The target is a HEPN AbiU2-like domain-containing protein from Alphaproteobacteria. Its binding site is a mostly helical surface of aromatic, aliphatic and charged side chains, approached here by a 67-residue minibinder built around two helices.

Target sequence: MDNQSTKIAEICECIDHSFGFLVWCDDFARRVDPDDLAFGLARGHELISHATRLHSFLALRKLDDFLSSKTTKADDLVATKLGLDVSEILSGKCFLTSNERQDINKGVAHLTKRLSLDADSEVELKAIVVRSIPIYKRLILELCNLDTSNEAEYWLNKTGKLVQWYNEVLGVAG

Starting binder: SARREFNDMMDGKAEIMYKAIKKIDDPSVSKEEKKEAKQEGFIALIQYIALGLGIETLSEEELAALL

This is the structural model for those sequences.
């Protein structure tokens, strides 16, 4: 298995994980009234949503490291090392602002304090992910041009489809 | 590979939820069909979360009994 296609798979998984909580756990759940559910399914959602929100935050942080070259750690999954045009992918901006990155780091560090979500946390995550959709589309396109192997095609087609579904669900013009 | 198989399972749950949303949002779909789509989609949501956390996936009946 090619080292490059393994890196592409990791990037695709991070994109998928950054959406997992927001799109499916919160946005789908808002379409469902408690009266439509059997067996009390809605009551477990809040606890599970907290865990998946933290997972989404970790994925966003990994993507920020990848795109911004902010890390010097032994993990060398960095966009510029792959030859990607990071400035074009980001439209000359940062993926996460310094405040957003700091808030994510604080949220991860305080895991033992909070088991429930509040409306402010939900809004911040949604705004980040919505802003990320055009960035993800450009990143996927550049990765498709970088690696035409069957393995890369599998991951990039899969993630491209999910990003399209996420865009449709969130109502964001792409 | 095990990585692709795991992602295929998660993608399957995401597809169920996506199709459910299309039915729920479609004004031509009956109230009964929307209710079934909501139920099926919410079970897929729980299974999606379990897969993402590395938790063993339970059947629809087992998930409903827990929640």
């Amino acid at each position: 298995m090619d080292n490059q296609s393994t890196k592409i798979a990791e990037i695709c998984e991070c994109i998928d994980h950054s959406f997992g909580f927001l799109v499916w756990c919160d946005d789908f759940a808002r379409r469902v009234d408690p009266d439509d559910l059997a067996f009390g399914l809605a009551r477990g959602h809040e606890l599970i949503s907290h865990a998946t929100r933290l997972h989404s935050f970790l994925a966003l942080r990994k993507l920020d490291d990848f795109l911004s070259s902010k890390t010097t750690k032994a993990d060398d999954l960095v966009a510029t090392k792959l030859g990607l045009d990071v400035s074009e992918i980001l439209s000359g901006k940062c993926f996460l602002t310094s405040n957003e990155r700091q808030d994510i780091n604080k949220g991860v560090a305080h895991l033992t304090k909070r088991l429930s979500l509040d409306a402010d946390s939900e809004v911040e995550l949604k705004a980040i992910v919505v802003r990320s959709i055009p960035i993800y589309k450009r990143l996927i396109l550049e990765l498709c041009n970088l690696d035409t192997s069957n393995e890369a095609e599998y991951w990039l087609n899969k993630t491209g489809k999910l990003v399209q579904w996420y865009n449709e669900v969130l109502g964001v013009a792409g | 590979s095990a990585r692709r198989e795991f992602n295929d399972m998660m993608d399957g749950k995401a597809e169920i939820m996506y199709k459910a949303i299309k039915k729920i949002d479609d004004p031509s779909v009956s109230k009964e069909e929307k209710k079934e789509a909501k139920q099926e989609g919410f079970i897929a949501l729980i299974q999606y979360i379990a897969l993402g956390l590395g938790i063993e996936t339970l059947s629809e009946e087992e998930l409903a009994a827990l929640l």

All structures and outcomes below were computed rather than measured, with each design judged at its modelled interface. Every substitution was made in the binder and compared with the running best, initially the starting sequence.

Changing alanine 20 to arginine, in the first helix, was predicted to impair binding. The alanine had packed against target Phe28, and with arginine the complex could not be modelled confidently. A long, charged side chain probably fitted poorly beside that ring.

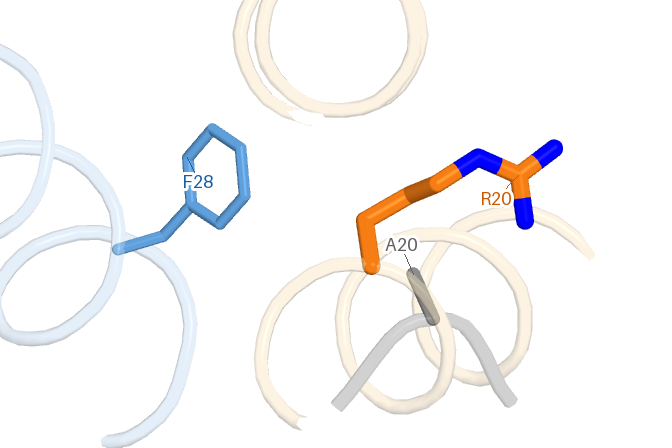
Alanine 20 to arginine beside target Phe28, with the old side chain gray, the new one orange and target residues blue. In every panel, a dashed line is a polar contact in that particular model; the text goes by what most predictions agree on, which may be fewer bonds.

Lysine 35 to asparagine, in the second helix, left predicted binding about the same. The lysine had rested on target Asp36, which the shorter asparagine only grazed, suggesting that this contact contributed little. The substitution was not kept.

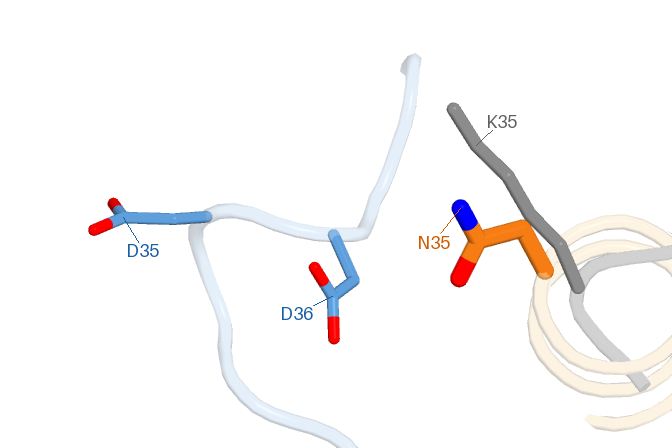
Lysine 35 to asparagine, with target Asp35 and Asp36.

Arginine 3 to glutamate, near the start of the first helix, gave a predicted loss. The arginine had packed on target Glu13 and Trp155 and formed a salt bridge with Glu13. No reliable arrangement emerged for glutamate, which would plausibly have turned that attraction into repulsion.

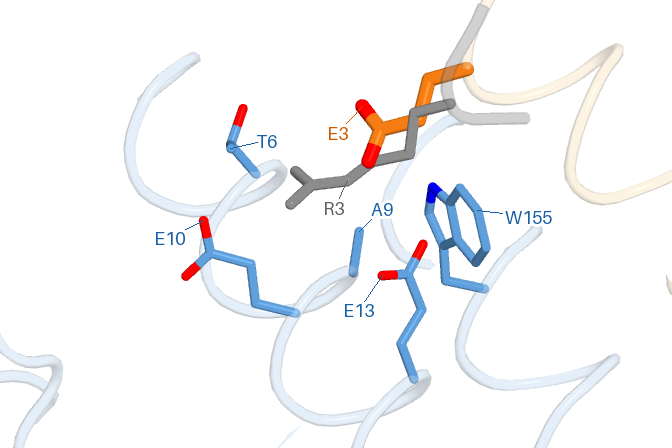
Arginine 3 to glutamate, with target Glu10, Glu13 and Trp155.

For glycine 52 to phenylalanine, in the second helix, the predicted effect was positive. The glycine had scarcely reached target His55, whereas the new ring packed on target His17, apparently filling unused space. Binder Arg4 also gained packing against target Glu151. This design became the running best.

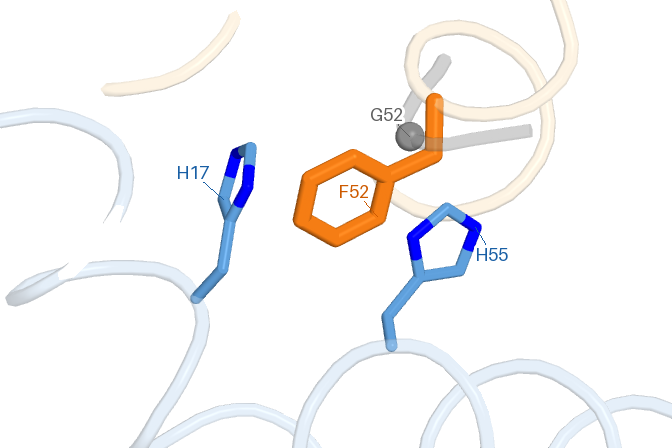
Glycine 52 to phenylalanine, with target His17 and His55.

Tyrosine 18 to methionine, in the first helix, brought a large predicted loss. The tyrosine had lain against target Trp165 and Val169 and hydrogen-bonded to target Glu168. Methionine offers neither a ring nor a hydroxyl, which may be why its placement on the target was uncertain.

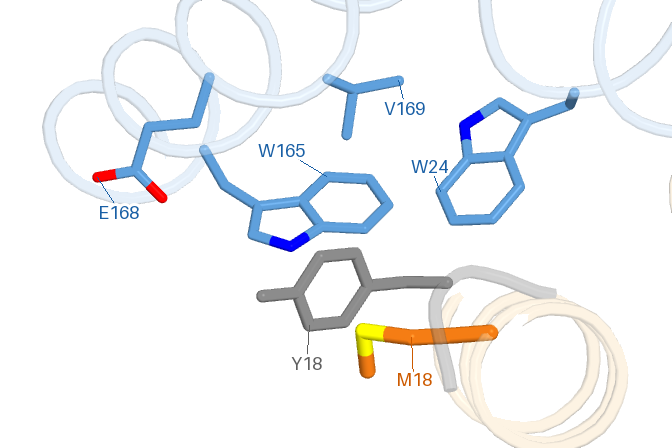
Tyrosine 18 to methionine, with target Trp165, Glu168 and Val169.

Asparagine 7 to serine, also in the first helix, made little predicted difference. The asparagine had hydrogen-bonded to target Tyr154 and Lys158 and packed on Trp155 and Lys158. Serine kept the Lys158 bond and the Trp155 contact, so a smaller polar residue seemed sufficient in this design. Asparagine stayed.

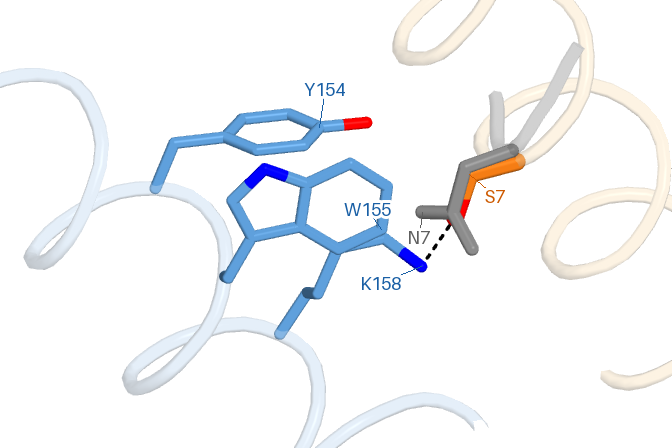
Asparagine 7 to serine, with target Tyr154, Trp155 and Lys158.

Alanine 14 to isoleucine, midway along the first helix, was predicted to improve binding greatly. Alanine had touched only target Trp24, while isoleucine also reached Leu162 and Trp165, probably filling a hydrophobic hollow among them.

The start of the helix changed partners too. Binder Arg3 traded target Trp155 for Ala9, binder Phe6 met target His17, and binder Asn7 hydrogen-bonded to target Glu13 instead of Tyr154. The new running best carried both Ile14 and Phe52.

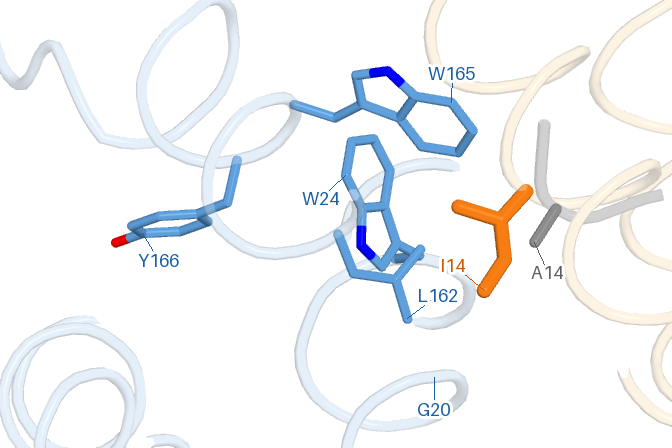
Alanine 14 to isoleucine, with target Trp24, Leu162 and Trp165.

The predicted effect of phenylalanine 52 to glutamine was strongly negative. In the running best, the ring sat against target His17, Phe21 and His55. Glutamine still touched both histidines and hydrogen-bonded to His17, but lost Phe21, and several contacts near the start of the first helix reverted. The polar bond apparently could not replace aromatic packing.

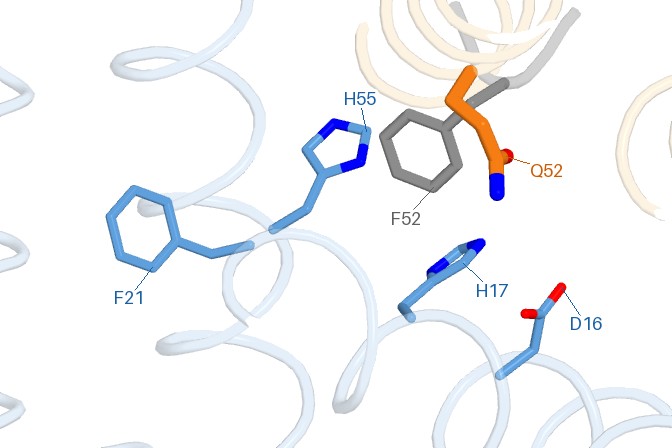
Phenylalanine 52 to glutamine, with target His17, Phe21 and His55.

Tyrosine 18 to tryptophan was predicted to impair binding severely. Like the tyrosine in the running best, tryptophan packed on target Trp24, Trp165 and Val169, but it lost both the packing and the hydrogen bond with Glu168. Together with the methionine result, this suggested that the position needed tyrosine's shape and hydroxyl as well as hydrophobic bulk.

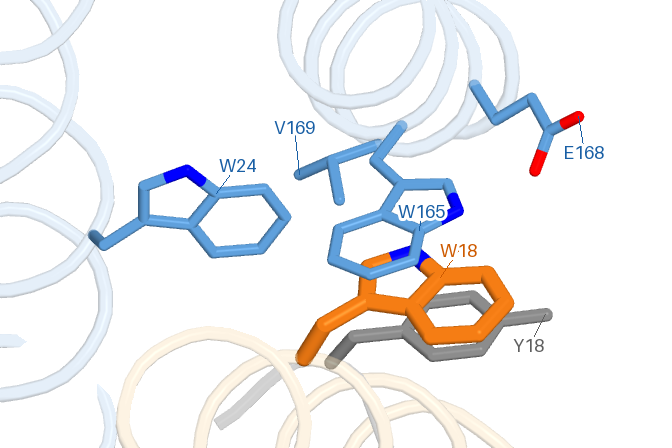
Tyrosine 18 to tryptophan, with target Trp24, Trp165, Glu168 and Val169.

With glutamate 15 to valine, in the first helix, came a large predicted loss. The glutamate had packed on target Trp165, and the valine design yielded no trustworthy complex. That contact hardly explains the size of the effect, though valine is shorter and less suited to helices.

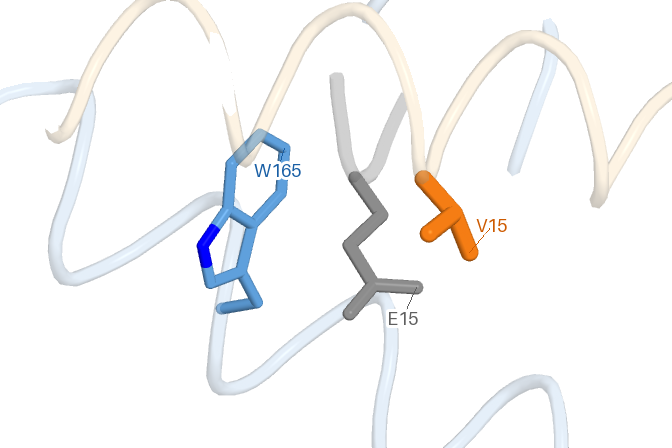
Glutamate 15 to valine, with target Trp165.

Phenylalanine 6 to tyrosine, early in the first helix, was roughly neutral in the prediction. Both rings packed on target His17, and tyrosine also touched target Glu13. The hydroxyl seemed tolerated without adding much, and phenylalanine was retained.

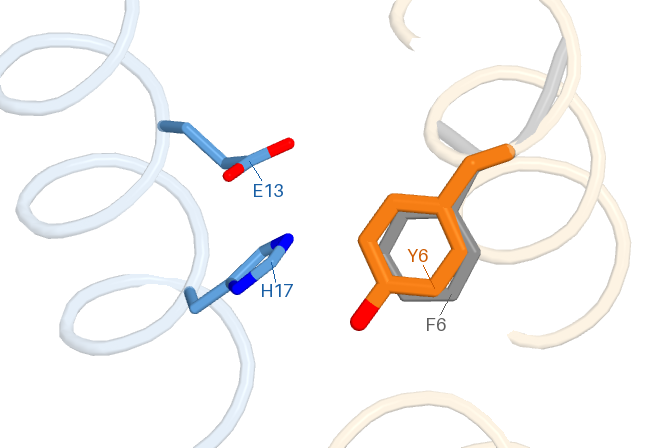
Phenylalanine 6 to tyrosine, with target Glu13 and His17.

Asparagine 7 to tyrosine had a negative predicted effect. By now the asparagine hydrogen-bonded to target Glu13 and His17. Tyrosine kept the Glu13 bond and gained packing on Trp155, but gave up His17 and Lys158, while binder Phe6 also left His17. Since serine had been tolerated in an earlier design, bulk was the likely problem.

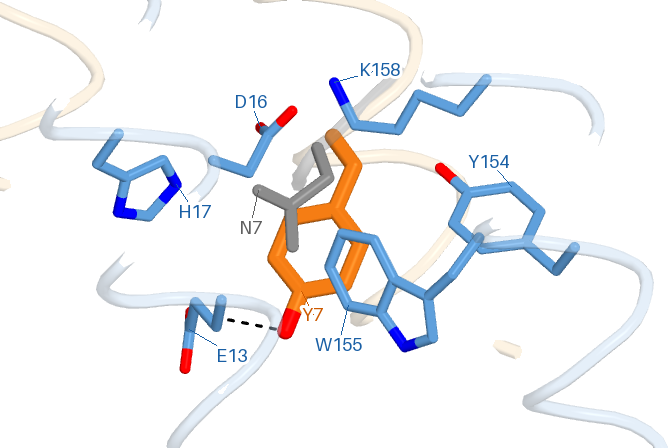
Asparagine 7 to tyrosine, with target Glu13, His17, Trp155 and Lys158.

Isoleucine 14 to methionine produced a large predicted loss. Isoleucine had nestled against target Trp24, Leu162 and Trp165, whereas the methionine design could not be positioned with confidence. The hollow seemed to suit a compact, branched side chain, with alanine too small and methionine perhaps too long or flexible.

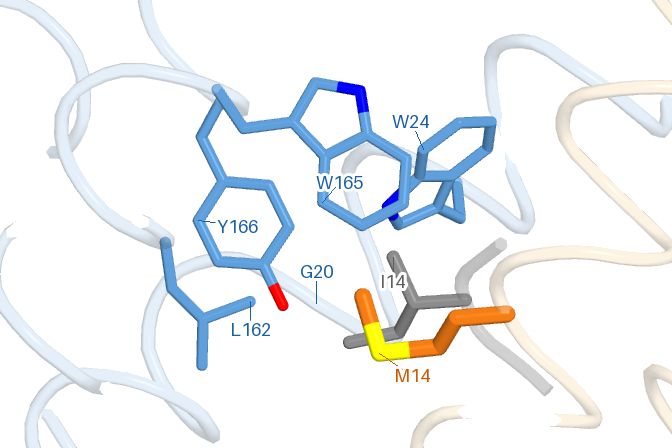
Isoleucine 14 to methionine, with target Trp24, Leu162 and Trp165.

Arginine 3 to lysine was predicted to impair binding sharply. Lysine preserved the salt bridge with target Glu13 but packed on Trp155 instead of Ala9 and Glu10. Binder Asn7 lost its hold on target Glu13, and binder Phe6 left target His17. Positive charge alone therefore seemed insufficient, and arginine's longer reach and broad tip may have helped seat this end of the helix.

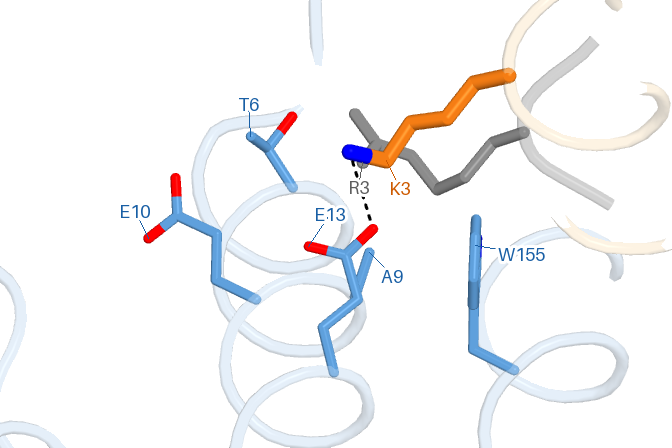
Arginine 3 to lysine, with target Ala9, Glu10, Glu13 and Trp155.

For glutamine 39 to methionine, in the second helix, the predicted effect was strongly negative. Both side chains packed on target Leu41, but only glutamine could hydrogen-bond to the backbone of target Ala38. Binder Phe6, Asn7 and Met10 also lost contacts with target His17, so that bond may have helped orient the whole binder.

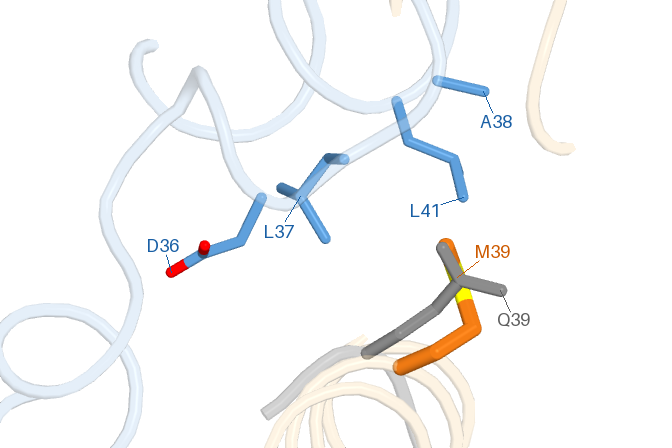
Glutamine 39 to methionine, with target Ala38 and Leu41.

The best design overall combined glycine 52 to phenylalanine with alanine 14 to isoleucine. It had a confidently modelled interface and a large predicted gain over the start.

Final binder: SARREFNDMMDGKIEIMYKAIKKIDDPSVSKEEKKEAKQEGFIALIQYIALFLGIETLSEEELAALL

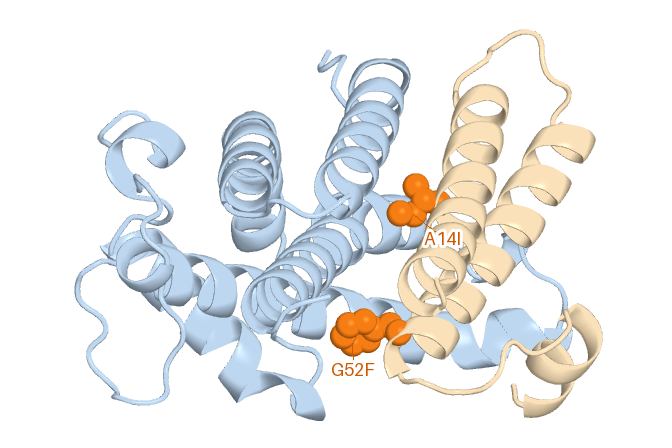
The final complex, with the target pale blue, the binder pale orange and the side chains that differ from the start as orange spheres.

For this target, the predictions favored well-fitted hydrophobic packing supported by specific polar contacts. The binder did best with a branched isoleucine at position 14 against target Trp24, Leu162 and Trp165, an aromatic ring at 52 against target His17, Phe21 and His55, and tyrosine at 18 reaching target Glu168. Around that core, they favored binder Arg3 paired with target Glu13, Gln39 bonded to the target backbone, Glu15 beside target Trp165, and small side chains at 7 (polar) and 20.

Binder positions 6 and 35 tolerated the changes tried. The predictions argued against reversing the charge at 3, crowding 7 or 20, making 52 polar, and removing the hydrogen-bonding groups at 18 or 39. Even conservative swaps, such as lysine at 3, methionine at 14 and tryptophan at 18, carried large predicted losses.